Minibinder design against a bacterial 4Fe-4S dicluster domain-containing protein

The starting design was a 67-residue minibinder of three helices, with helices 1 and 3 lying against the target, a bacterial 4Fe-4S dicluster domain-containing protein. All structures and outcomes here were predicted rather than measured, and real binding may differ.

Target sequence: MAFHLVVIRENCSGCRACQLACSQAHGAGFDPSRSRLFVRKDDVAGCDCPVVCRSCVDAACVGACPTAALTQTQQGWLSLDEASCIKCGACVQACPHDALRLDPSSRTPLACDGCDGSPACVAACVTGALEVRL

Starting design: SHYMEELKKKAIKIAKAFKSGTISKTDIKILEDGIKELEKNPYDKELIEIIYNIKDTLKRQYKLLNQ

This is the structural model for those sequences.
């Protein structure tokens, strides 16, 4: 079965512990700007919502990558070869969920890699707004 | 600052401990006291707000578990 992060929007408190945990797990320190997911304020719904990579069946971001630097693994998460990335941002523009952002320093995509099957964001989410489905 | 980084580390450690069922009132008080100290010199409002909201969320979840 493919790996999927599931968002249970109604459970999100907006605390952003997930962003701190994600950036730390990827060696960026506790820096929410370098997290591979983020919490967006939804003024229409009156709540906050985690925005995550959805492990799409037809990953538009992968299809948009001109050098194949961004690929999708068999487990469903993304993998980035930084050496091949030309920093064009096409993957960010292609994502229908607006789930990708560029790292402010390296200008490469902050692509969720599933934390090799043990997502730090889920581990830090005390309300159960983030879960993993296999 | 070093103090801010240590408090962020504690907040995430406590959040993970909550998921495994090992949180206490003492853990929540550590965050409350740390926030009070940061508010004396609030030079990073975004990060203080994140820590405050983590503490507030933990406090609510702790109350729900003890109903």
């Amino acid at each position: 079965m493919a790996f999927h992060l599931v968002v249970i929007r109604e459970n999100c408190s907006g605390c952003r512990a997930c962003q701190l945990a994600c950036s730390q797990a990827h060696g960026a320190g506790f820096d929410p700007s370098r997290s591979r997911l983020f919490v967006r304020k939804d003024d229409v719904a009156g709540c906050d919502c985690p925005v995550v990579c959805r492990s799409c069946v037809d990953a538009a971001c992968v299809g948009a990558c001109p050098t194949a630097a961004l690929t999708q693994t068999q487990q469903g998460w993304l993998s980035l070869d930084e050496a091949s990335c030309i920093k064009c941002g096409a993957c960010v523009q292609a994502c229908p969920h607006d789930a990708l952002r560029l790292d402010p320093s390296s200008r490469t995509p902050l692509a969720c890699d599933g934390c090799d099957g043990s997502p730090a964001c889920v581990a830090a989410c005390v309300t159960g707004a983030l879960e993993v489905r296999l | 600052s070093h103090y801010m980084e240590e408090l962020k580390k504690k907040a995430i450690k406590i959040a993970k401990a909550f998921k495994s069922g090992t949180i206490s009132k003492t853990d929540i008080k550590i965050l409350e006291d740390g926030i009070k100290e940061l508010e004396k010199n609030p030079y990073d409002k975004e990060l203080i707000e994140i820590i405050y909201n983590i503490k507030d969320t933990l406090k609510r979840q702790y109350k729900l578990l003890n109903q």

On binder helix 1, Lys8, Lys9 and Ile12 gathered around target Phe30, with Ile12 also covering target Ala17 and Leu20. Farther along, binder Lys16, Phe18 and Lys19 met the target stretch from Ala123 to Val126. On helix 3, Glu46 formed a salt bridge with target Arg16, while Leu47, Ile50, Asn53 and Ile54 lined a surface made of target Cys15, Arg16, Ala17, Leu20 and Pro32. Binder Thr57, Leu58 and Gln61 completed the interface at target Ser13, Val126 and Thr127.

1. L65K outperformed the starting design in silico. Position 65 lay near the end of helix 3, and neither leucine nor lysine kept in contact with the target there. A charged side chain may have suited the helix end better than a hydrophobic one, though the interface offered no explanation. This design became the running best.

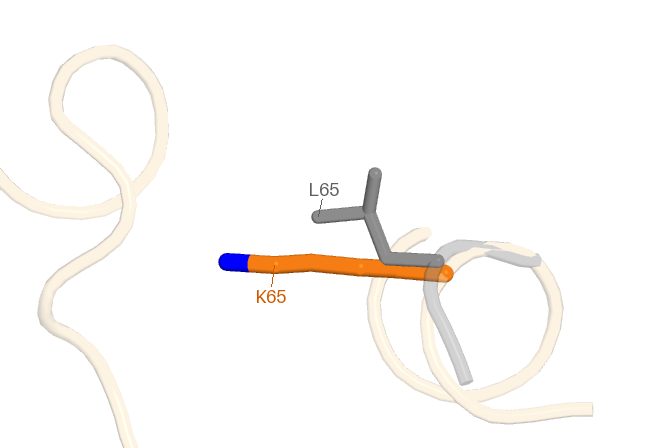
L65K, with no target residue near enough to draw; close-ups show the old side chain in gray, the new one in orange and target residues in blue. The close-ups each come from a single predicted structure, whose polar contacts are dashed; a bond that most other predictions lack is treated as absent in the text.

2. With E32D+I51L, predicted affinity increased. Neither position 32 on helix 2 nor position 51 on helix 3 engaged the target, before or after. Elsewhere, binder Lys8 gained packing against target Leu20 and binder Ala15 against target Ala124, while binder Thr57 drew away from target Val126. The helices may have settled differently, but the effect could not be assigned to either replacement. Both were carried forward.

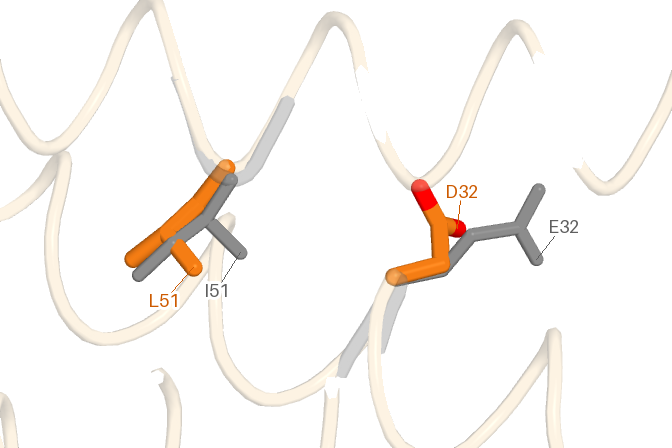
E32D+I51L, with no target residue close enough to appear.

3. A15F+N53I underperformed the running best by a wide margin in silico. Binder Ala15 had rested against target Ala124, and binder Asn53 against target Cys15; afterward, the binder could not be placed reliably at all. Phenylalanine may have been too large for a space that fitted a methyl group, although the loss of the polar asparagine could also have mattered.

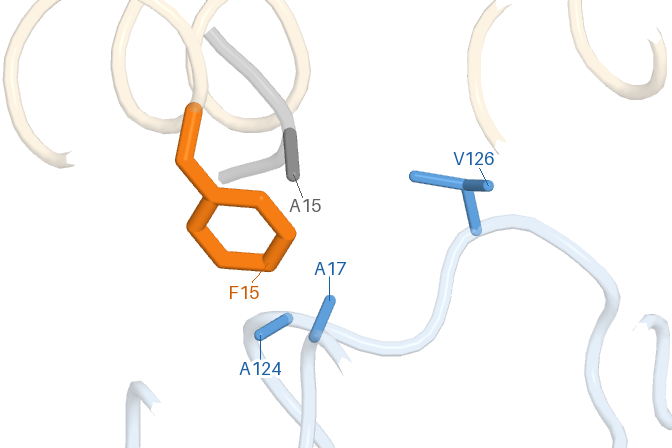
A15F laid onto the earlier design's pose, with target Ala17, Ala124 and Val126.

4. For I12V+I54Y, predicted affinity decreased sharply. Binder Ile12 had covered target Ala17, Leu20 and Phe30, whereas valine only grazed target Ala123. At binder position 54, tyrosine kept target Ala17, traded Cys15 for Val126 and hydrogen-bonded to the backbone of Ala124. Binder Lys8 and Lys9 also lost contacts at target Phe30, suggesting that a smaller side chain on one helix and a larger one on the other had tilted the binder.

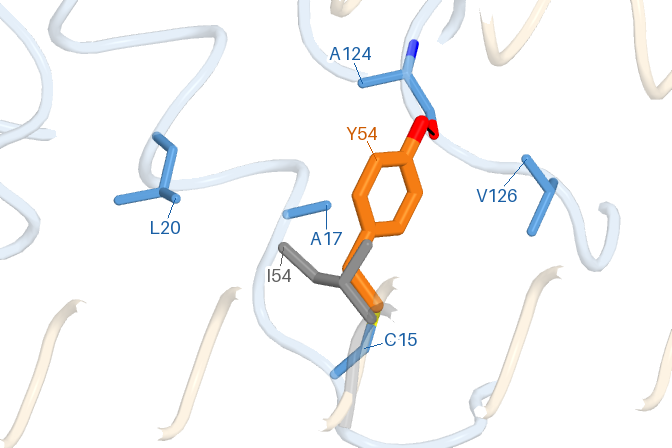
I54Y among target Cys15, Ala17, Leu20, Ala124 and Val126.

5. D32K+Q61K brought a large decrease in predicted affinity. Binder Gln61 had lain against target Thr127, but the lysine merely brushed target Val126. Position 32 stayed out of the interface. Binder Ala15 lost target Ala124, while binder Glu46 gained packing with target Arg16. The lost packing, the charge reversal on helix 2, or both may have been responsible.

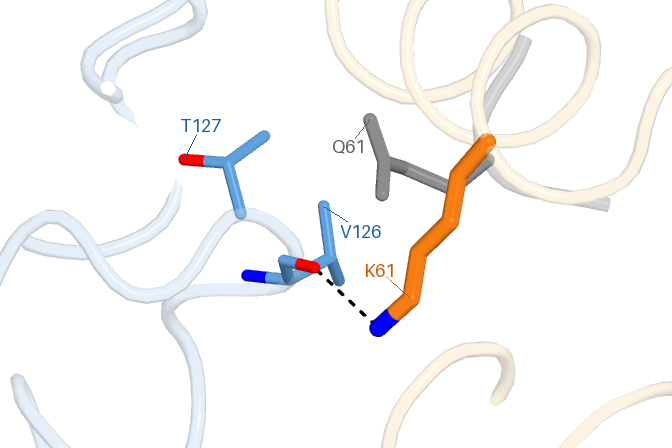
Q61K beside target Val126 and Thr127.

6. The single replacement D27Q underperformed heavily in silico. Neither side chain at this helix 2 position made lasting contact with the target, so the contacts did not explain the result. Aspartate near the start of a helix often stabilizes it, and such a role within the binder was one possibility.

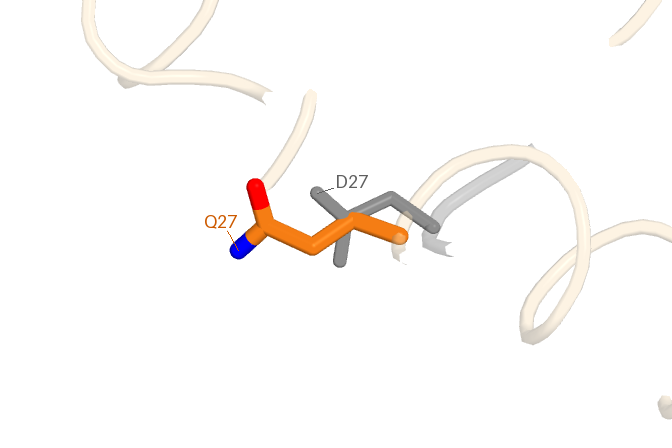
D27Q, with no target residue within drawing distance.

7. S20E decreased predicted affinity. Position 20, at the end of helix 1, stayed clear of the target as either serine or glutamate. Its neighbor Lys19 gained a hydrogen bond to the backbone of target Val122 and packing against target Ala123. These additions did not account for the decline, and showed that extra contacts need not mean a better prediction.

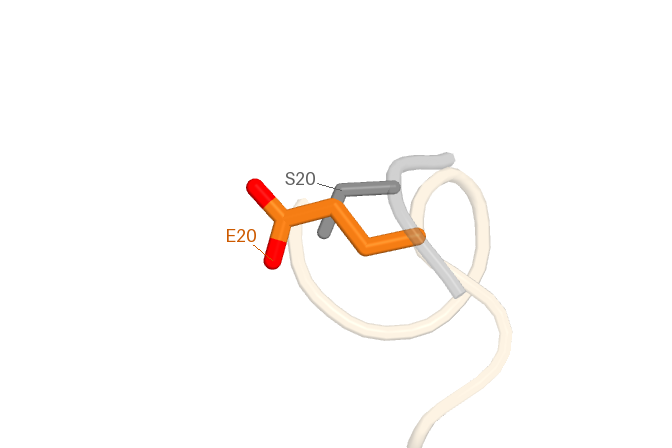
S20E, with no target residue near enough to show.

8. In silico, I50V underperformed the running best. Binder Ile50 on helix 3 had spanned target Arg16, Leu20 and Pro32, and valine kept the first two but no longer reached Pro32. Binder Lys19 again gained the bond to target Val122. Since valine keeps the branching of isoleucine with one carbon fewer, the likely cost was a less completely filled hydrophobic patch.

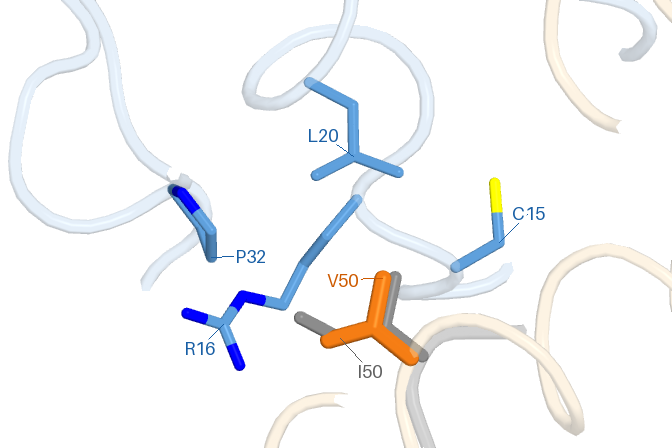
I50V with target Cys15, Arg16, Leu20 and Pro32.

9. After I54P, predicted affinity decreased steeply. Binder Ile54 had sat against target Cys15 and Ala17, and the proline design had no dependable binding position. Proline lacks the backbone NH needed for helical hydrogen bonding, so it probably distorted helix 3 in the middle of the binding face, besides removing the isoleucine's packing.

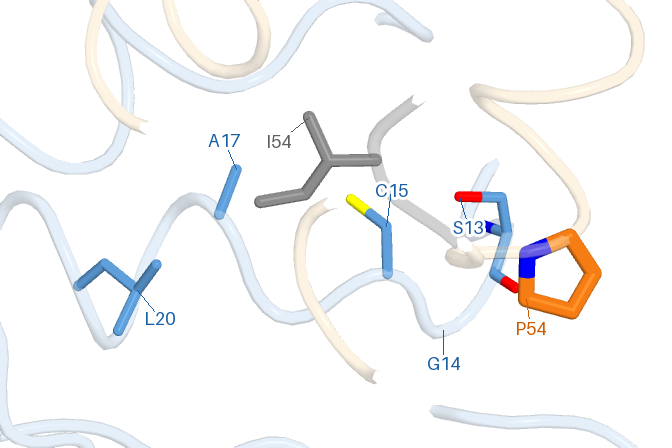
I54P laid onto the earlier design's pose, with target Ser13, Gly14, Cys15, Ala17 and Leu20.

10. The design with F18M+K19Y greatly underperformed in silico. Binder Phe18 had touched target Val126, and binder Lys19 had hydrogen-bonded to the backbone of target Cys125. The methionine instead lay against target Ala17, Leu20, Ala21 and Phe30, and the tyrosine against target Ala21 and Ala123. Binder Lys8 lost its hydrogen bond to target Phe30. The binder had shifted, which suggested that one or both original residues helped hold it in register.

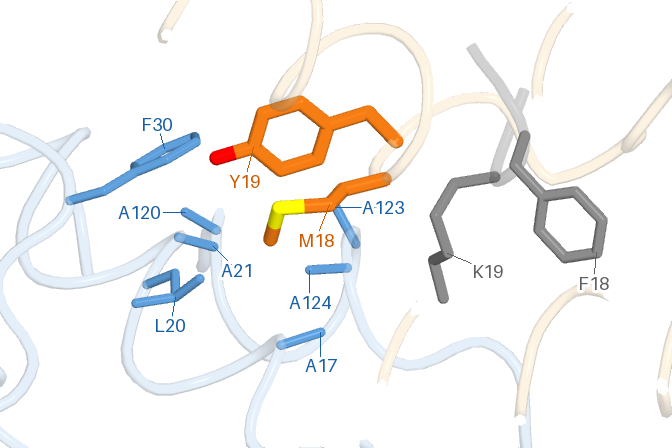
F18M+K19Y with the old binder laid onto the new pose, near target Ala17, Leu20, Ala21, Phe30 and Ala123.

11. K9M led to a decrease in predicted affinity. Both lysine and methionine at this helix 1 position leaned on target Phe30, so the contacts gave no clear reason. Lysine may already have supplied enough hydrocarbon for the ring, with a charged tip better suited to the surrounding water.

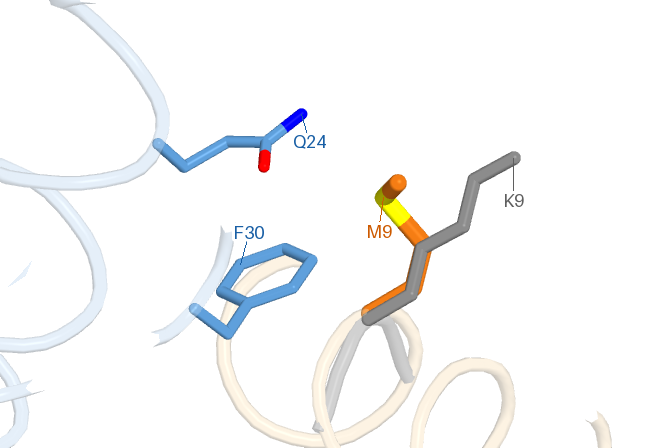
K9M next to target Gln24 and Phe30.

12. With F18L+I54E, the design underperformed severely in silico. Binder Phe18 had met target Val126, and binder Ile54 target Cys15 and Ala17, but no trustworthy arrangement of the new complex emerged. Burying a carboxylate against that largely nonpolar surface was a plausible cause, though its effect could not be separated from the loss of the aromatic ring.

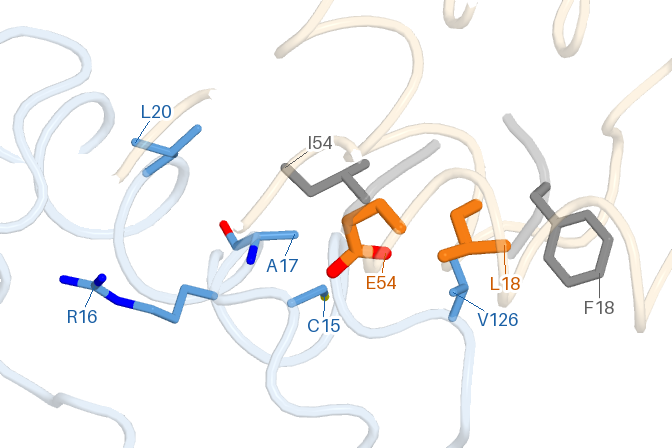
F18L+I54E laid onto the earlier design's pose, with target Cys15, Arg16, Ala17, Leu20 and Val126.

13. I12Y decreased predicted affinity substantially. The tyrosine kept target Phe30 and reached target Ala21, but gave up the isoleucine's contacts with target Ala17 and Leu20. Binder Lys8 also left target Leu20, and binder Lys19 lost its packing on target Cys125 and Val126 while bonding to the Val122 backbone. The ring was probably too bulky to let helix 1 sit as before.

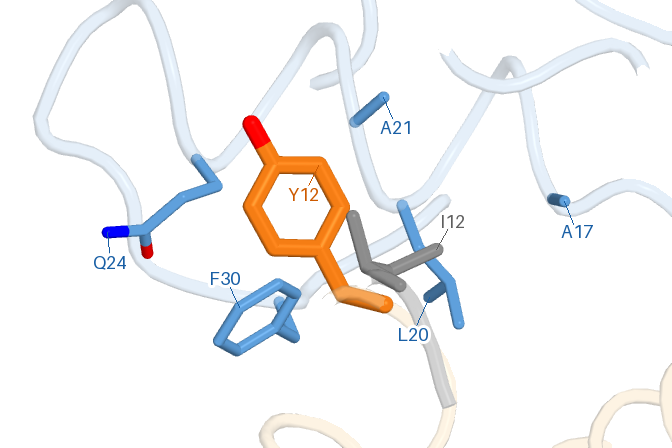
I12Y among target Ala17, Leu20, Ala21, Gln24 and Phe30.

14. F18Y underperformed in silico. The ring at binder position 18 met target Val126 with or without the hydroxyl, and binder Thr57 regained contact with the same valine. The contacts left the decline unexplained, although a polar group may have been less welcome in these hydrophobic surroundings.

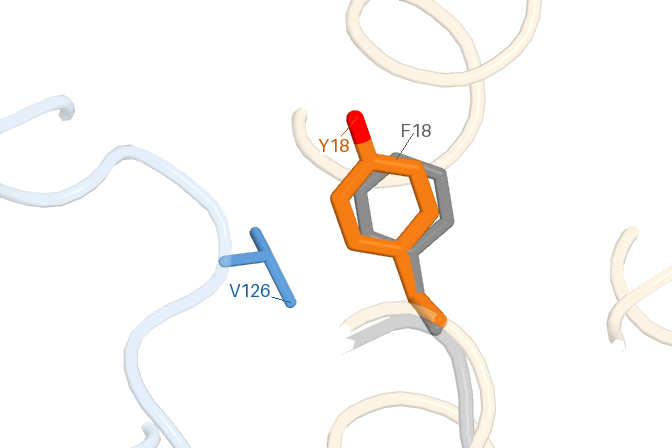
F18Y against target Val126.

15. For N53K+I54L, the decrease in predicted affinity was large. Both new side chains kept the old partners, target Cys15 for position 53 and target Cys15 and Ala17 for position 54. Binder Lys19 and Thr57 gained contacts, while binder Lys8 lost target Leu20. Leucine branches farther from the backbone than isoleucine and may have fitted less closely, but the added lysine could have shared the blame.

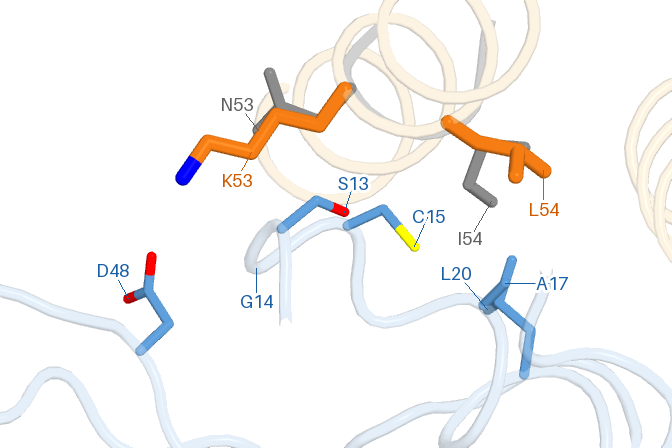
N53K+I54L with target Ser13, Gly14, Cys15, Ala17, Leu20 and Asp48.

16. E46D+I54L strongly underperformed the running best in silico. Binder Glu46 had formed a salt bridge with target Arg16, which the shorter aspartate scarcely reached. Leucine again kept target Cys15 and Ala17. Binder Ile12 gained target Ala21, but binder Lys8 lost target Leu20 and binder Leu47 lost target Pro32. The broken salt bridge was a likely cost, and the similar result in design 15 also cast suspicion on I54L.

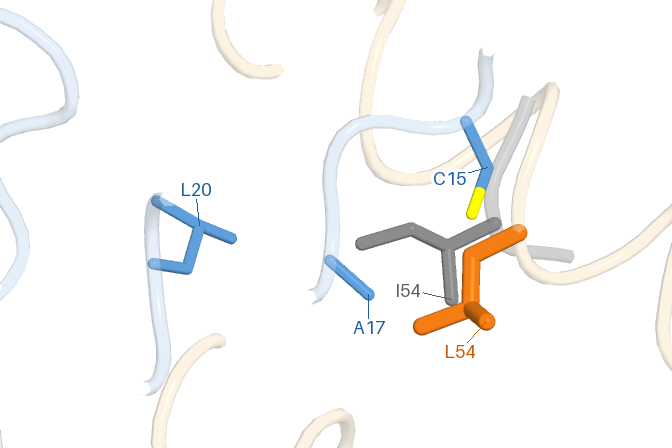
I54L beside target Cys15, Ala17 and Leu20.

17. With E5R+D27M, predicted affinity decreased greatly. Binder Glu5 had skimmed target Phe30, whereas arginine made no lasting contact, and position 27 stayed off the target. The binder shifted: Lys8 lost target Leu20 and its hydrogen bond to target Phe30, Lys9 left that ring, and Leu47 moved onto both target residues. Given design 6, removing binder Asp27 may have been enough to cause the decline.

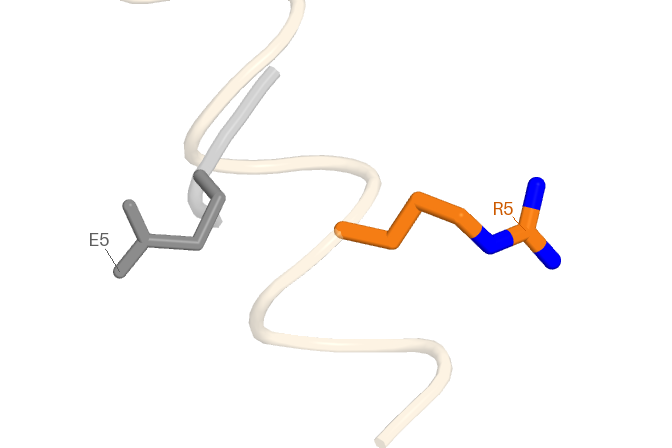
E5R with the old binder laid onto the new pose and no target residue near enough to draw.

18. L47D outperformed the running best in silico. Binder Leu47, early in helix 3, had rested on target Pro32, and aspartate made only glancing contact with it, so packing did not explain the gain. A negative charge may have suited the start of the helix or the neighborhood of target Arg16, though Asp47 formed no salt bridge with the target. This design became the running best.

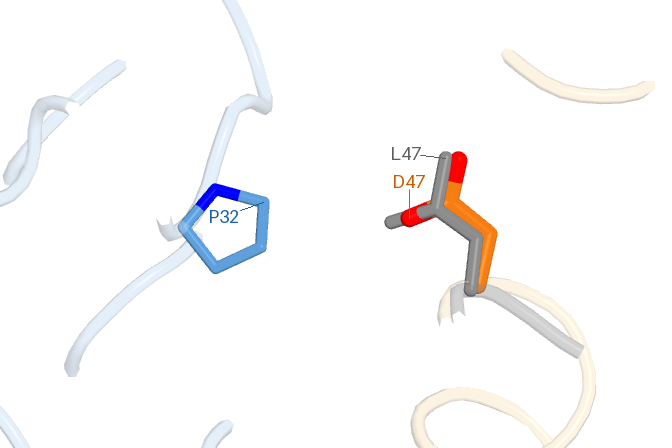
L47D near target Pro32.

19. K8I decreased predicted affinity. Binder Lys8 had lain along target Leu20 and Phe30 and hydrogen-bonded to the Phe30 backbone; isoleucine kept only the packing with Phe30. Binder Ile12 also lost target Phe30, and binder Ile50 lost target Pro32. The position appeared to benefit from both the reach of lysine and its terminal amine.

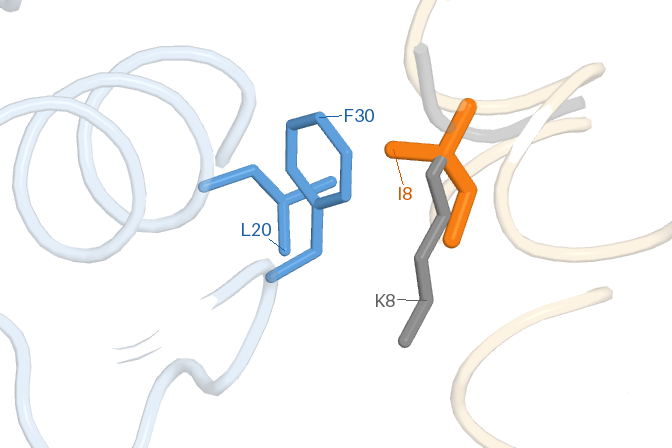
K8I beside target Leu20 and Phe30.

The overall best was design 18, carrying L65K+E32D+I51L+L47D. It far outperformed the starting design in silico, and its interface was predicted with confidence.

Final design: SHYMEELKKKAIKIAKAFKSGTISKTDIKILDDGIKELEKNPYDKEDIEILYNIKDTLKRQYKLKNQ

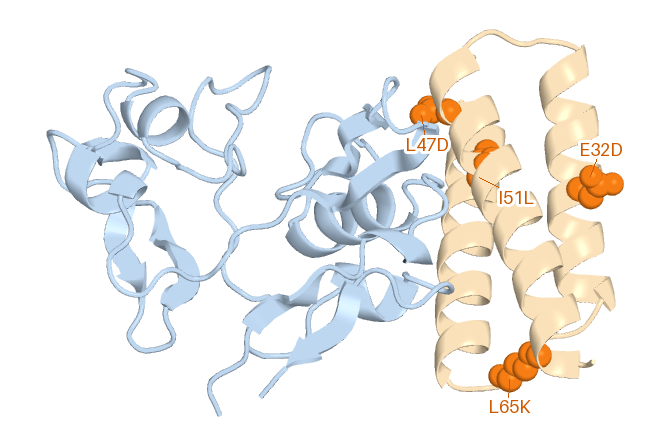
The whole final complex, with the target in pale blue, the binder in pale orange and side chains that differ from the start as orange spheres.

For this target, the predictions favored a closely fitted aliphatic center, with binder Ile12, Ile50 and Ile54 covering target Cys15, Ala17, Leu20, Phe30 and Pro32. Beside it, they favored a small Ala15 against target Ala124 and the nonpolar ring of Phe18 against target Val126. Single replacements supported the choices at binder positions 12, 18 and 50, whereas the evidence at 15, and at 54 apart from proline, came from paired replacements.

Around that center, the preferred design used polar side chains with enough reach. Binder Lys8 and Lys19 hydrogen-bonded to the backbones of target Phe30 and Cys125, and Lys19 also formed a salt bridge with target Glu131 in the final complex. Binder Glu46 paired with target Arg16 and binder Thr57 hydrogen-bonded to target Ser13, while binder Lys9, Asn53 and Gln61 lay against target Phe30, Cys15 and Thr127, respectively.

The predictions disfavored designs that enlarged, shortened or charged the central side chains, put proline in the middle of helix 3, made binder Lys8 or Lys9 hydrophobic, or removed Asp27 from helix 2. They favored leaving the central contacts intact: the gains in predicted affinity came from positions at the rim of the interface or outside it, including two where leucine gave way to a charged residue.